# Reading a Two-Helix Binder on a Methionine-Rich Surface

## The two sequences

The target is a DUF305 domain-containing protein from Streptosporangiales, possibly just one domain of it.

Target sequence: MFAEMMIPHHRQAVEMAKPAEDRAGSSQVRELAAKIEAAQTPEIQTMSGWLTGWGLKAPGEGAMPMDHGMPGMMSASDMKKLERLSGAAFDKAFLTMMIRHHEGAIAMAKEEQANGAYEPARRMAASIVSSQSAEIRTMKELLK

Starting binder sequence: SNMTREEEIEEFIRNVKAHIQYVKAFKLMLKHGPDMTPKSAEFYRKQLIKELNYLIKRAEELLQ

Backbone model:
């Protein structure tokens, strides 16, 4: 379940981050968004490979995330709002939404570290907790 | 609101369809998933129930 839930979660983070190249008001937000996209894209590929290697179906590109049972997912309304913003307004919305989104990823990753049976998934989960906690600290500083 | 009522109903429909798919995936992972343990299953079971309760609440709001 970790990979099944985390793949759509990661895809949403990439979807949130892509507009920042054109819409971010600050270079720091633009650079952070590019880092998030670059880090999460390979992890999606790795998790998809685990599922297919297990003879299971990986979530497709159009797979809907579990929006409200899992912490931190953005609604379609939230995504539409972000897509219409630019400059400082984009920066504030992106940072606020991405912090909550990262908190959701960390919660799933901590569960995987504690209770998962597949060591590569547990190692990825540890990496997610570490890197995304650091990114949350950066994002909180940028909101000040 | 950033969405029309029709758009909210369509989002609700998509969320119900997604929930069905996650419950099916959970069933398969319980049977065949190398990463699923009893404690991991309990965590995801609770998350699936929490999502279902949210969907019930949304149905009450949207289908009045």
């Amino acid at each position: 379940m970790f990979a099944e839930m985390m793949i759509p979660h990661h895809r949403q983070a990439v979807e949130m981050a892509k507009p920042a190249e054109d819409r971010a008001g600050s270079s720091q937000v633009r650079e952070l968004a590019a880092k998030i996209e670059a880090a999460q894209t390979p992890e999606i590929q790795t998790m998809s490979g685990w599922l297919t290697g297990w003879g299971l179906k990986a979530p497709g590109e159009g797979a809907m995330p579990m929006d409200h049972g899992m912490p931190g997912m953005m609604s379609a309304s939230d995504m539409k709002k972000l897509e219409r913003l630019s400059g400082a307004a984009f920066d504030k919305a992106f940072l606020t939404m991405m912090i909550r989104h990262h908190e959701g990823a960390i919660a799933m990753a901590k569960e995987e570290q504690a209770n998962g049976a597949y060591e590569p998934a547990r190692r990825m989960a540890a990496s997610i907790v570490s890197s995304q906690s650091a990114e949350i600290r950066t994002m909180k500083e940028l909101l000040k | 609101s950033n969405m029309t009522r029709e758009e909210e109903i369509e989002e609700f429909i998509r969320n119900v369809k997604a929930h069905i798919q996650y419950v099916k995936a959970f069933k398969l992972m319980l049977k065949h998933g190398p990463d699923m343990t009893p404690k991991s299953a309990e965590f995801y079971r609770k998350q699936l129930i929490k999502e279902l309760n949210y969907l019930i609440k949304r149905a009450e709001e949207l289908l009045q």

All structures and outcomes here are computed, not measured. They are a model's expectations about binding, and experiments could disagree.

## The site

The binder is two helices joined by a short loop. It faces a target surface rich in methionine (Met1, Met5, Met64, Met66), with Trp54, His68 and Gly69 nearby and acids at Glu4, Asp67, Glu111 and Glu112. Each trial edits the running best, which at first is the starting design. Try to answer each question before reading on.

## Both helices along Met64 to Gly69

Trial 1. I would like to ask, if you don't mind, whether Y22L/Y44D/L48K, with one edit on helix 1 and two on helix 2, is bad news for the binding of the binder.

Result: Yes, the prediction is bad news, and by a large margin. Tyr22 had covered the target's Met5, Met64, Pro65 and Met66, with a side-chain H-bond to the backbone of Met64. Tyr44 had covered Met1 and Met5, and Leu48 had covered Met66. The edited binder gets no placement the model trusts, so its contacts can't be read. Charged Asp44 and Lys48 probably suit greasy methionines poorly, but the three edits can't be separated. The start remains the running best.

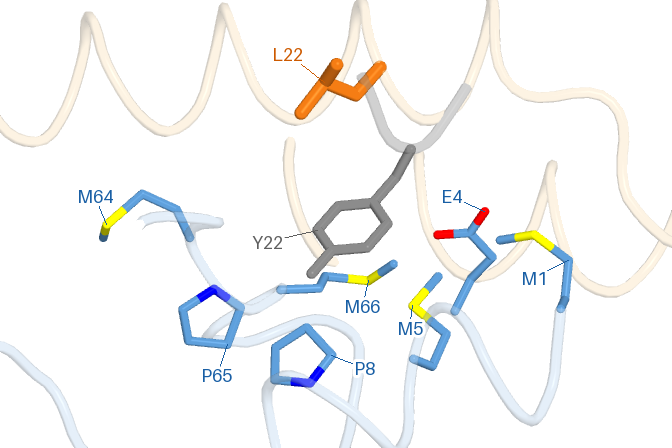
Close-up of Y22L, laid onto the earlier pose, with target Met1, Glu4, Met5, Pro8, Met64, Pro65 and Met66; the old side chain is gray, the new one orange and the target blue. These views use one predicted model apiece and draw its polar contacts as dashes; only those that persist from model to model count as bonds in the text.

Trial 2. Before I put N15D/D35N/E51R on the order sheet, tell me: do these edits to helix 1, the loop and helix 2 hurt binding to the target?

Result: Yes, predicted binding suffers badly. Asn15 had only grazed Met64, Asp67 and His68. Asp35 had contacted Trp54 and Tyr118 and H-bonded to the backbone of Ala117 and Tyr118, while Glu51 had H-bonded to the backbone of His68 and Gly69. No reliable pose replaces these. One likely problem is Asp15, which would add negative charge near the target's Asp67. The edits are dropped.

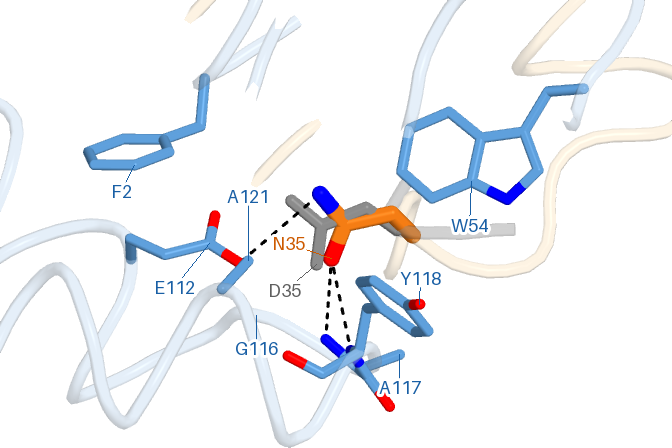
Close-up of D35N with target Phe2, Trp54, Glu112, Gly116, Ala117, Tyr118 and Ala121.

## Helix 1 by Met64, and helix 2 by Met66 and His68

Trial 3. Following A18E on helix 1, how does the binder compare with the running best in its binding to the target?

Result: It is predicted to bind comparably. Ala18 had rested on Met64; Glu18 rests on the neighboring Ala63 instead, and binder Phe43 loses its contact with Met70. Swapping one small contact for another probably changes little. The running best stays as it was, with Ala18.

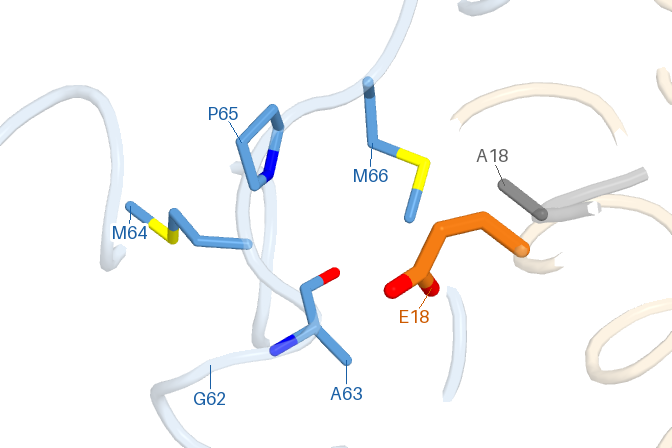
Close-up of A18E with target Gly62, Ala63, Met64, Pro65 and Met66.

Trial 4. I would like to ask whether T37I/L48K/Y54I, with one edit in the loop and two on helix 2, is bad news for the binding of the binder.

Result: Yes, very bad news, according to the model. Thr37 had H-bonded to the backbone of Asn115 and touched Ala117, Leu48 had covered Met66, and Tyr54 had both H-bonded to and packed against His68. The new complex is too uncertain to read. Isoleucine's side chain cannot H-bond, which may be part of the cost at 37 and 54. Nothing is carried forward.

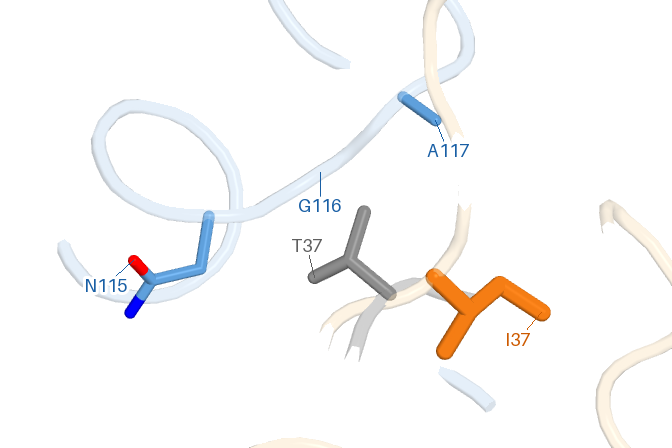
Close-up of T37I, laid onto the earlier pose, with target Asn115, Gly116 and Ala117.

Trial 5. Before I put L48Y/E51Y, both on helix 2, on the order sheet, tell me: does it hurt binding to the target?

Result: Yes, the predicted loss is large. Leu48 had sat against Met66. Glu51 had touched Met66 and His68 while H-bonding to the backbone of His68 and Gly69. Again the model settles on no clear pose. Two bulkier side chains may be too much for this spot, though the pair can't be split. The running best is unchanged.

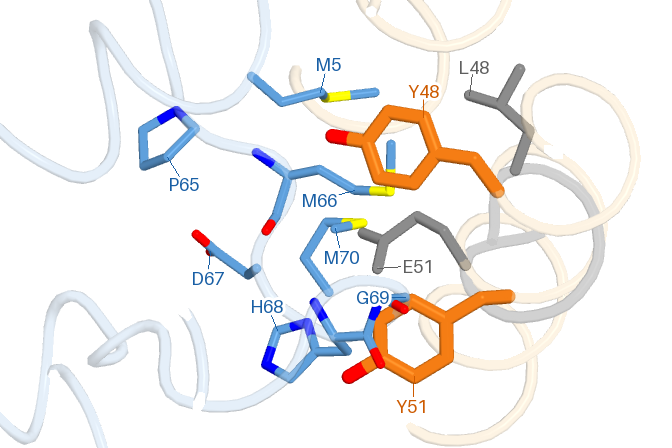
Close-up of L48Y and E51Y, laid onto the earlier pose, with target Met5, Pro65, Met66, Asp67, His68, Gly69 and Met70.

## The loop, and the helix faces by Met1 and Met5

Trial 6. Following G33D, at the start of the loop, how does the binder compare with the running best in its binding to the target?

Result: It is predicted to bind far worse. Gly33 had made no steady contact with the target, and the edited complex has no dependable pose, so the contacts don't explain the drop. Gly33 stays in the running best.

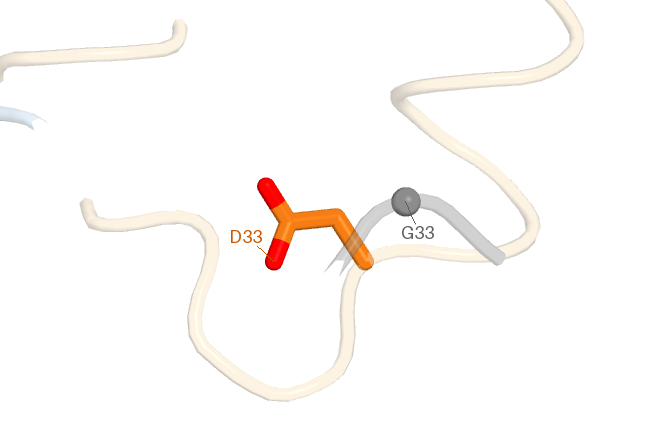
Close-up of G33D, laid onto the earlier pose, with no target residue close enough to be drawn.

Trial 7. I would like to ask, if I may, whether F43K/Y44L/K50N, all on helix 2, is bad news for the binding of the binder.

Result: Yes, it is bad news, with a large predicted loss. Phe43 had packed against Met70 and Glu111, Tyr44 against Met1 and Met5, and Lys50 against Gly69. No trustworthy pose shows what follows. Losing two aromatic rings at once is a plausible cause, but no single edit can be blamed. All three are discarded.

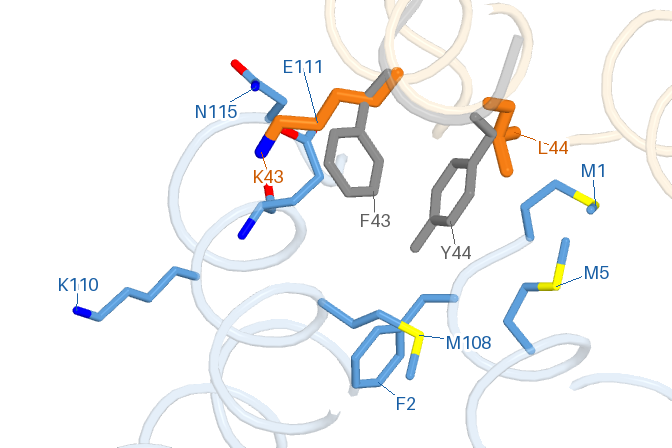
Close-up of F43K and Y44L, laid onto the earlier pose, with target Met1, Phe2, Met5, Met108, Lys110, Glu111 and Asn115.

Trial 8. Before I put A25L/M29S/Q47F on the order sheet, tell me: do these two helix 1 edits and one helix 2 edit hurt binding to the target?

Result: No, they are predicted to help. Leu25 keeps Ala25's contact with Glu4 and adds Pro59. Ser29 gives up Met29's contact with Leu56 but stays on Met1 and H-bonds to Glu4. Phe47 trades Gln47's contact with Met70 for Met5 and Pro71, keeping Gly69. Elsewhere, Phe43 shifts from Met70 to Met108, and Tyr22 loses its H-bond to Met64's backbone. The added greasy cover probably helps, though the trial doesn't say which edit matters. All three enter the running best.

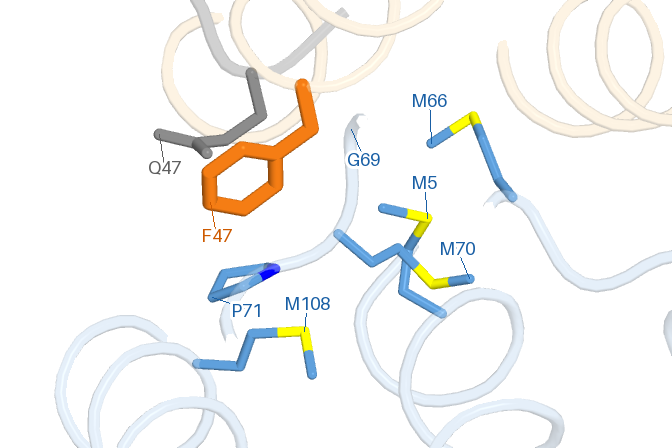
Close-up of Q47F with target Met5, Met66, Gly69, Met70, Pro71 and Met108.

## The loop by Ala117, and helix 2 by Gly69

Trial 9. Following D35E in the loop, how does the binder compare with the running best in its binding to the target?

Result: It is predicted to bind worse. Asp35's side chain had H-bonded to the backbone of Ala117 and Tyr118, and its own backbone had H-bonded to Ala117's. Glu35 merely grazes Ala117. Thr37 also lets go of Ala117, although Pro34 gains Tyr118. The charge is the same, so the extra length probably misplaces it. Asp35 stays.

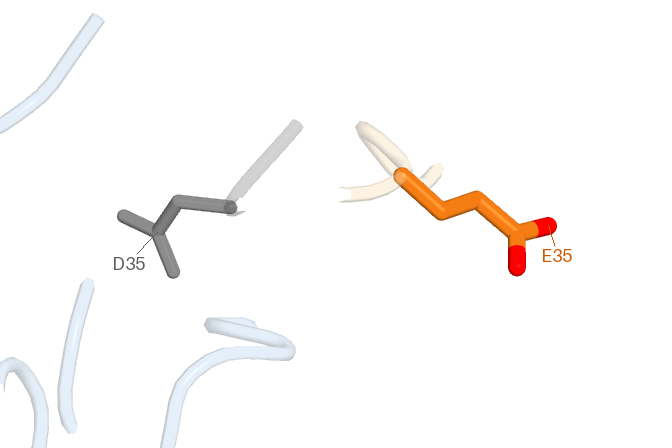
Close-up of D35E, with the old binder laid onto the new pose and no target residue close enough to be drawn.

Trial 10. I would like to ask whether A18E/F47L, one edit on each helix, is bad news for the binding of the binder.

Result: No, the prediction is good news. Glu18 only grazes Ala63 and Met64. Leu47 keeps Phe47's contacts with Gly69 and Pro71 but gives up Met5. Ser29 gains an H-bond to Met1's backbone, while Arg14 leaves Met64. A18E was neutral alone in the start, so Leu47 may matter more, but this pair doesn't prove it. Both edits are carried forward.

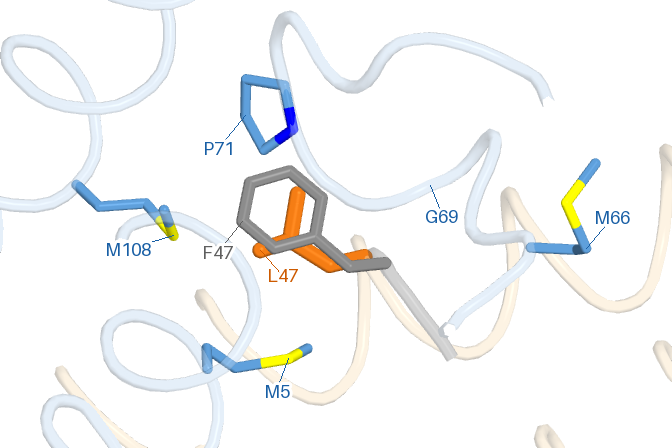
Close-up of F47L with target Met5, Met66, Gly69, Pro71 and Met108.

Trial 11. Before I put P34E/K39L/E51Y on the order sheet, tell me: do these edits to the loop and helix 2 hurt binding to the target?

Result: Yes, predicted binding suffers severely. Glu34 still meets Trp54, and Leu39 still meets Asn115. Tyr51 H-bonds to Asp67 and packs on His68 and Gly69, but leaves Met66 and loses Glu51's H-bonds to the backbone of His68 and Gly69. Phe43 also loses Met108. Those lost backbone H-bonds are a likely part of the cost. The running best holds.

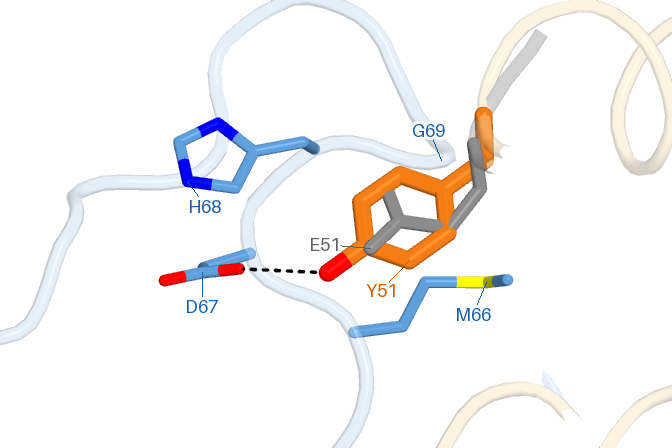
Close-up of E51Y with target Met66, Asp67, His68 and Gly69.

## Helix 1 by Ala76, and helix 2 by Met108

Trial 12. Following E11Q on helix 1, how does the binder compare with the running best in its binding to the target?

Result: It is predicted to bind comparably. Glu11 had only brushed Ala76, and Gln11 only brushes Met64. Ser40 loses an H-bond to Asn115's backbone. With so little contact at 11, removing its charge probably has little to act on. The edit is not kept.

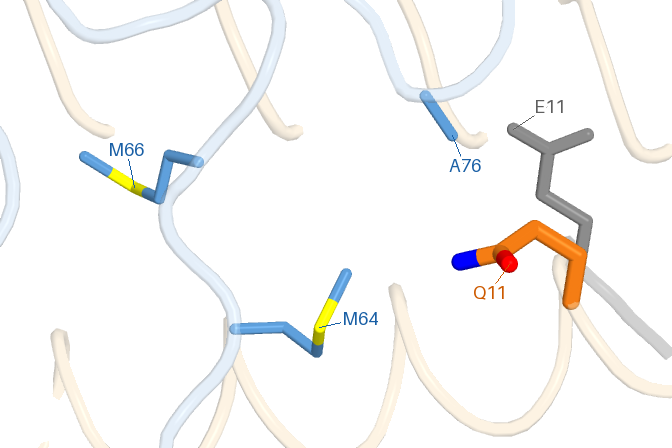
Close-up of E11Q with target Met64, Met66 and Ala76.

Trial 13. I would like to ask, if you don't mind, whether P34S/E51P, in the loop and on helix 2, is bad news for the binding of the binder.

Result: Yes, and the expected loss is large. Pro34 had packed against Trp54, and Glu51 had touched Met66 and H-bonded to the backbone of His68 and Gly69. The model offers no clear replacement. Proline tends to disrupt helices, so Pro51 is a likely culprit, but P34S came with it. Neither is kept.

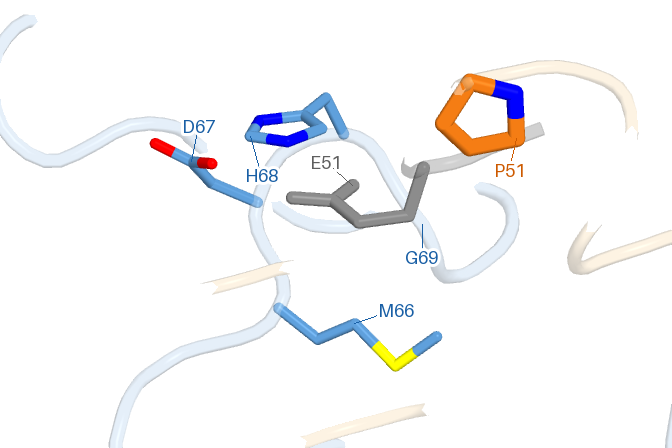
Close-up of E51P with target Met66, Asp67, His68 and Gly69.

Trial 14. Before I put S1G/F43V/Y54L on the order sheet, tell me: do these edits to the tail and helix 2 hurt binding to the target?

Result: Yes, the predicted harm is large. Ser1 had no steady contact. Phe43 had packed against Met108 and Glu111, and Tyr54 against His68. The new pose is too uncertain to interpret. Two aromatic rings are gone, which may matter, but the edits came together. The running best stays.

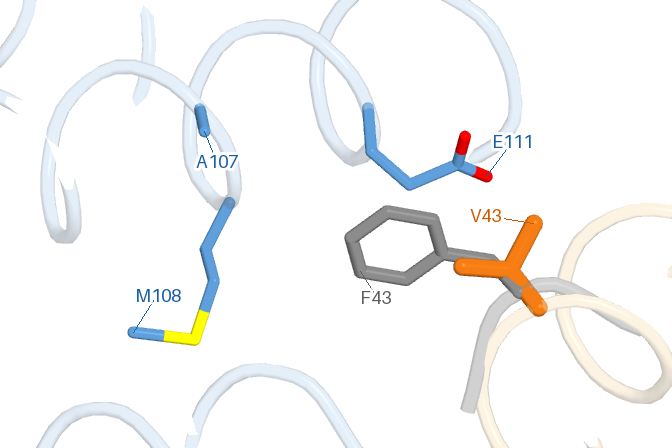
Close-up of F43V, laid onto the earlier pose, with target Ala107, Met108 and Glu111.

Trial 15. Following F43L, a lone edit on helix 2, how does the binder compare with the running best in its binding to the target?

Result: It is predicted to bind far worse. Phe43's contacts with Met108 and Glu111 have no reliable successor. Leucine is greasy too, so the missing aromatic ring is the likely reason. Here nothing else changed, so the loss belongs to position 43. Phe43 stays.

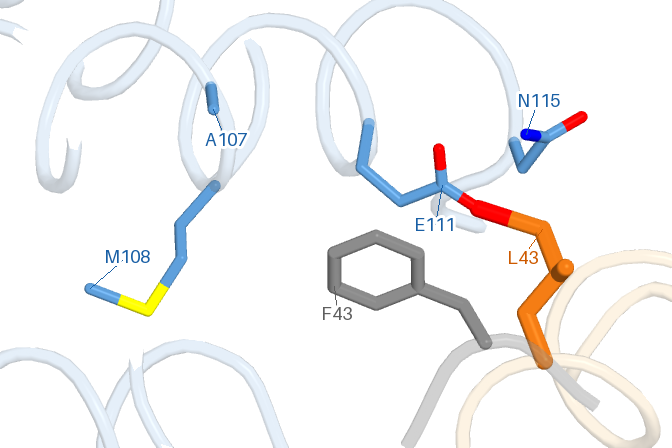
Close-up of F43L with target Ala107, Met108, Glu111 and Asn115.

## From Gly69 and Pro71 across to Met1

Trial 16. I would like to ask whether E11A/L47F, one edit on each helix, is bad news for the binding of the binder.

Result: Yes, the model calls it bad news. Ala11 loses Glu11's faint touch on Ala76. Phe47 keeps Gly69 and Pro71 and regains Met5, so the contacts alone don't explain the loss. Leu47 and Glu11 remain.

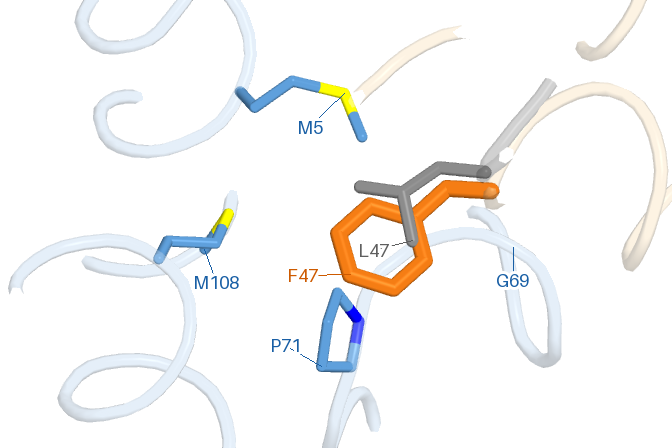
Close-up of L47F with target Met5, Gly69, Pro71 and Met108.

Trial 17. Before I put L25R/E51R/Y54L on the order sheet, tell me: do these edits to both helices hurt binding to the target?

Result: Yes, by a large predicted margin. Leu25 had covered Met1, Glu4 and Pro59, Glu51 had H-bonded to the backbone of His68 and Gly69, and Tyr54 had packed on His68. No confident arrangement replaces them. Arg51 reverses the charge of a residue that was H-bonding, a probable cost, though not an isolated one. The edits are dropped.

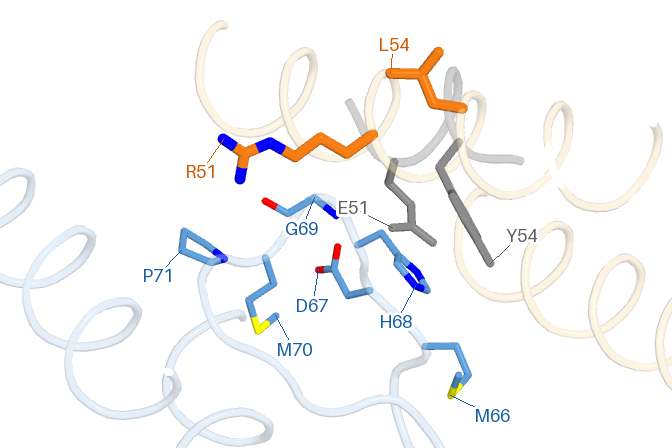
Close-up of E51R and Y54L, laid onto the earlier pose, with target Met66, Asp67, His68, Gly69, Met70 and Pro71.

Trial 18. Following G33D, now made in the current running best, how does the binder compare with it in its binding to the target?

Result: It is predicted to bind better. Gly33 had barely reached Leu56. Asp33 H-bonds to Met1's backbone and packs on Trp54, despite sitting near the like-charged Glu4. Ser29 loses its own H-bond to Met1's backbone, and Asp35 leaves Trp54. The new contacts probably outweigh the repulsion. The same edit failed in the start, so the edits made since then seem to matter, though which ones is unknown. Asp33 joins the running best.

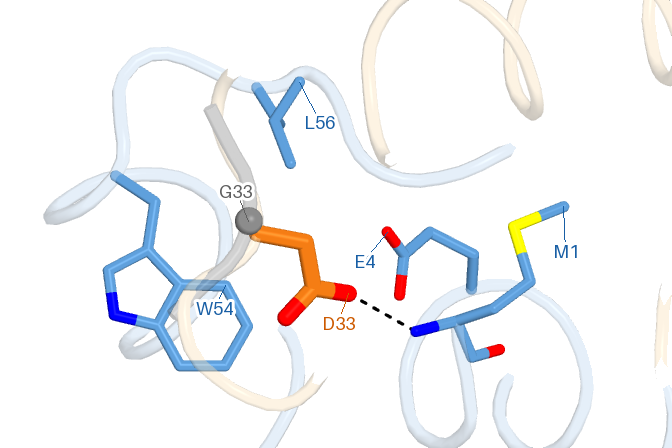
Close-up of G33D with target Met1, Glu4, Trp54 and Leu56.

Trial 19. I would like to ask, if I may, whether Y22F/L47S/L48F, with one edit on helix 1 and two on helix 2, is bad news for the binding of the binder.

Result: Yes, very bad news, by prediction. Tyr22 had covered Met5, Pro59, Pro65 and Met66, Leu47 had covered Gly69 and Pro71, and Leu48 had covered Met66. The edited complex has no pose to rely on. Small, polar Ser47 probably covers Pro71 poorly, but the edits can't be separated. None is kept.

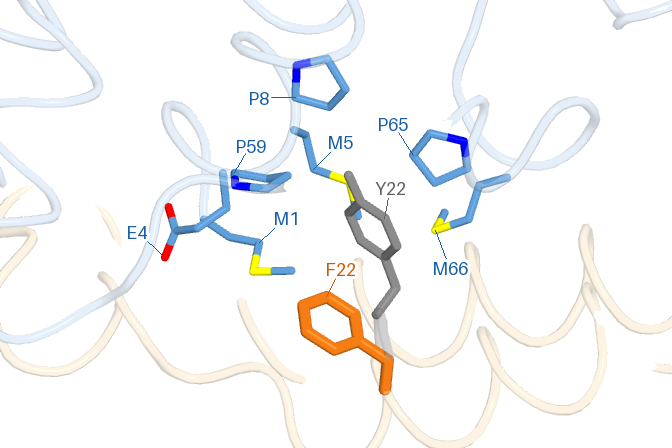
Close-up of Y22F, laid onto the earlier pose, with target Met1, Glu4, Met5, Pro8, Pro59, Pro65 and Met66.

## The whole interface

The overall best is the design from trial 18, which carries A18E/A25L/M29S/G33D/Q47L and is predicted to bind far better than the start.

Final binder sequence: SNMTREEEIEEFIRNVKEHIQYVKLFKLSLKHDPDMTPKSAEFYRKLLIKELNYLIKRAEELLQ

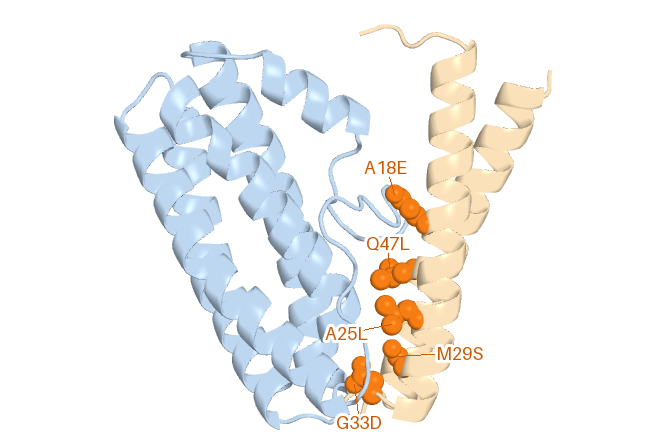
The whole final complex, target pale blue and binder pale orange, with side chains that differ from the start as orange spheres.

## What this target wants from a binder

The predictions favor a greasy, partly aromatic binder face over the target's methionines. The clearest position is 43: Phe is favored beside Met108 and Glu111, and even Leu alone is costly. Tyr22, Tyr44, Leu48 and Tyr54 also look worth keeping, but their replacements were tried only in groups. At 47, Leu looks best against Gly69 and Pro71, again without an isolated test. Leu25 suits Met1 and Glu4.

Polar groups pay where they meet the target's backbone. Asp35 is favored beside Ala117 and Tyr118, and lengthening it to Glu hurts. Glu51 H-bonds to the backbone of His68 and Gly69, and every group that replaced it fared far worse. Asp33 helps by reaching Met1's backbone, but only in the later design. Ser29 can H-bond to Glu4.

Positions 11 and 18 look tolerant: E11Q and A18E, each tried alone, changed little. What to avoid, the predictions suggest, is charge over the methionines, loss of the ring at 43, and a longer acid at 35. An edit that fails in one design may also deserve another look after its surroundings change.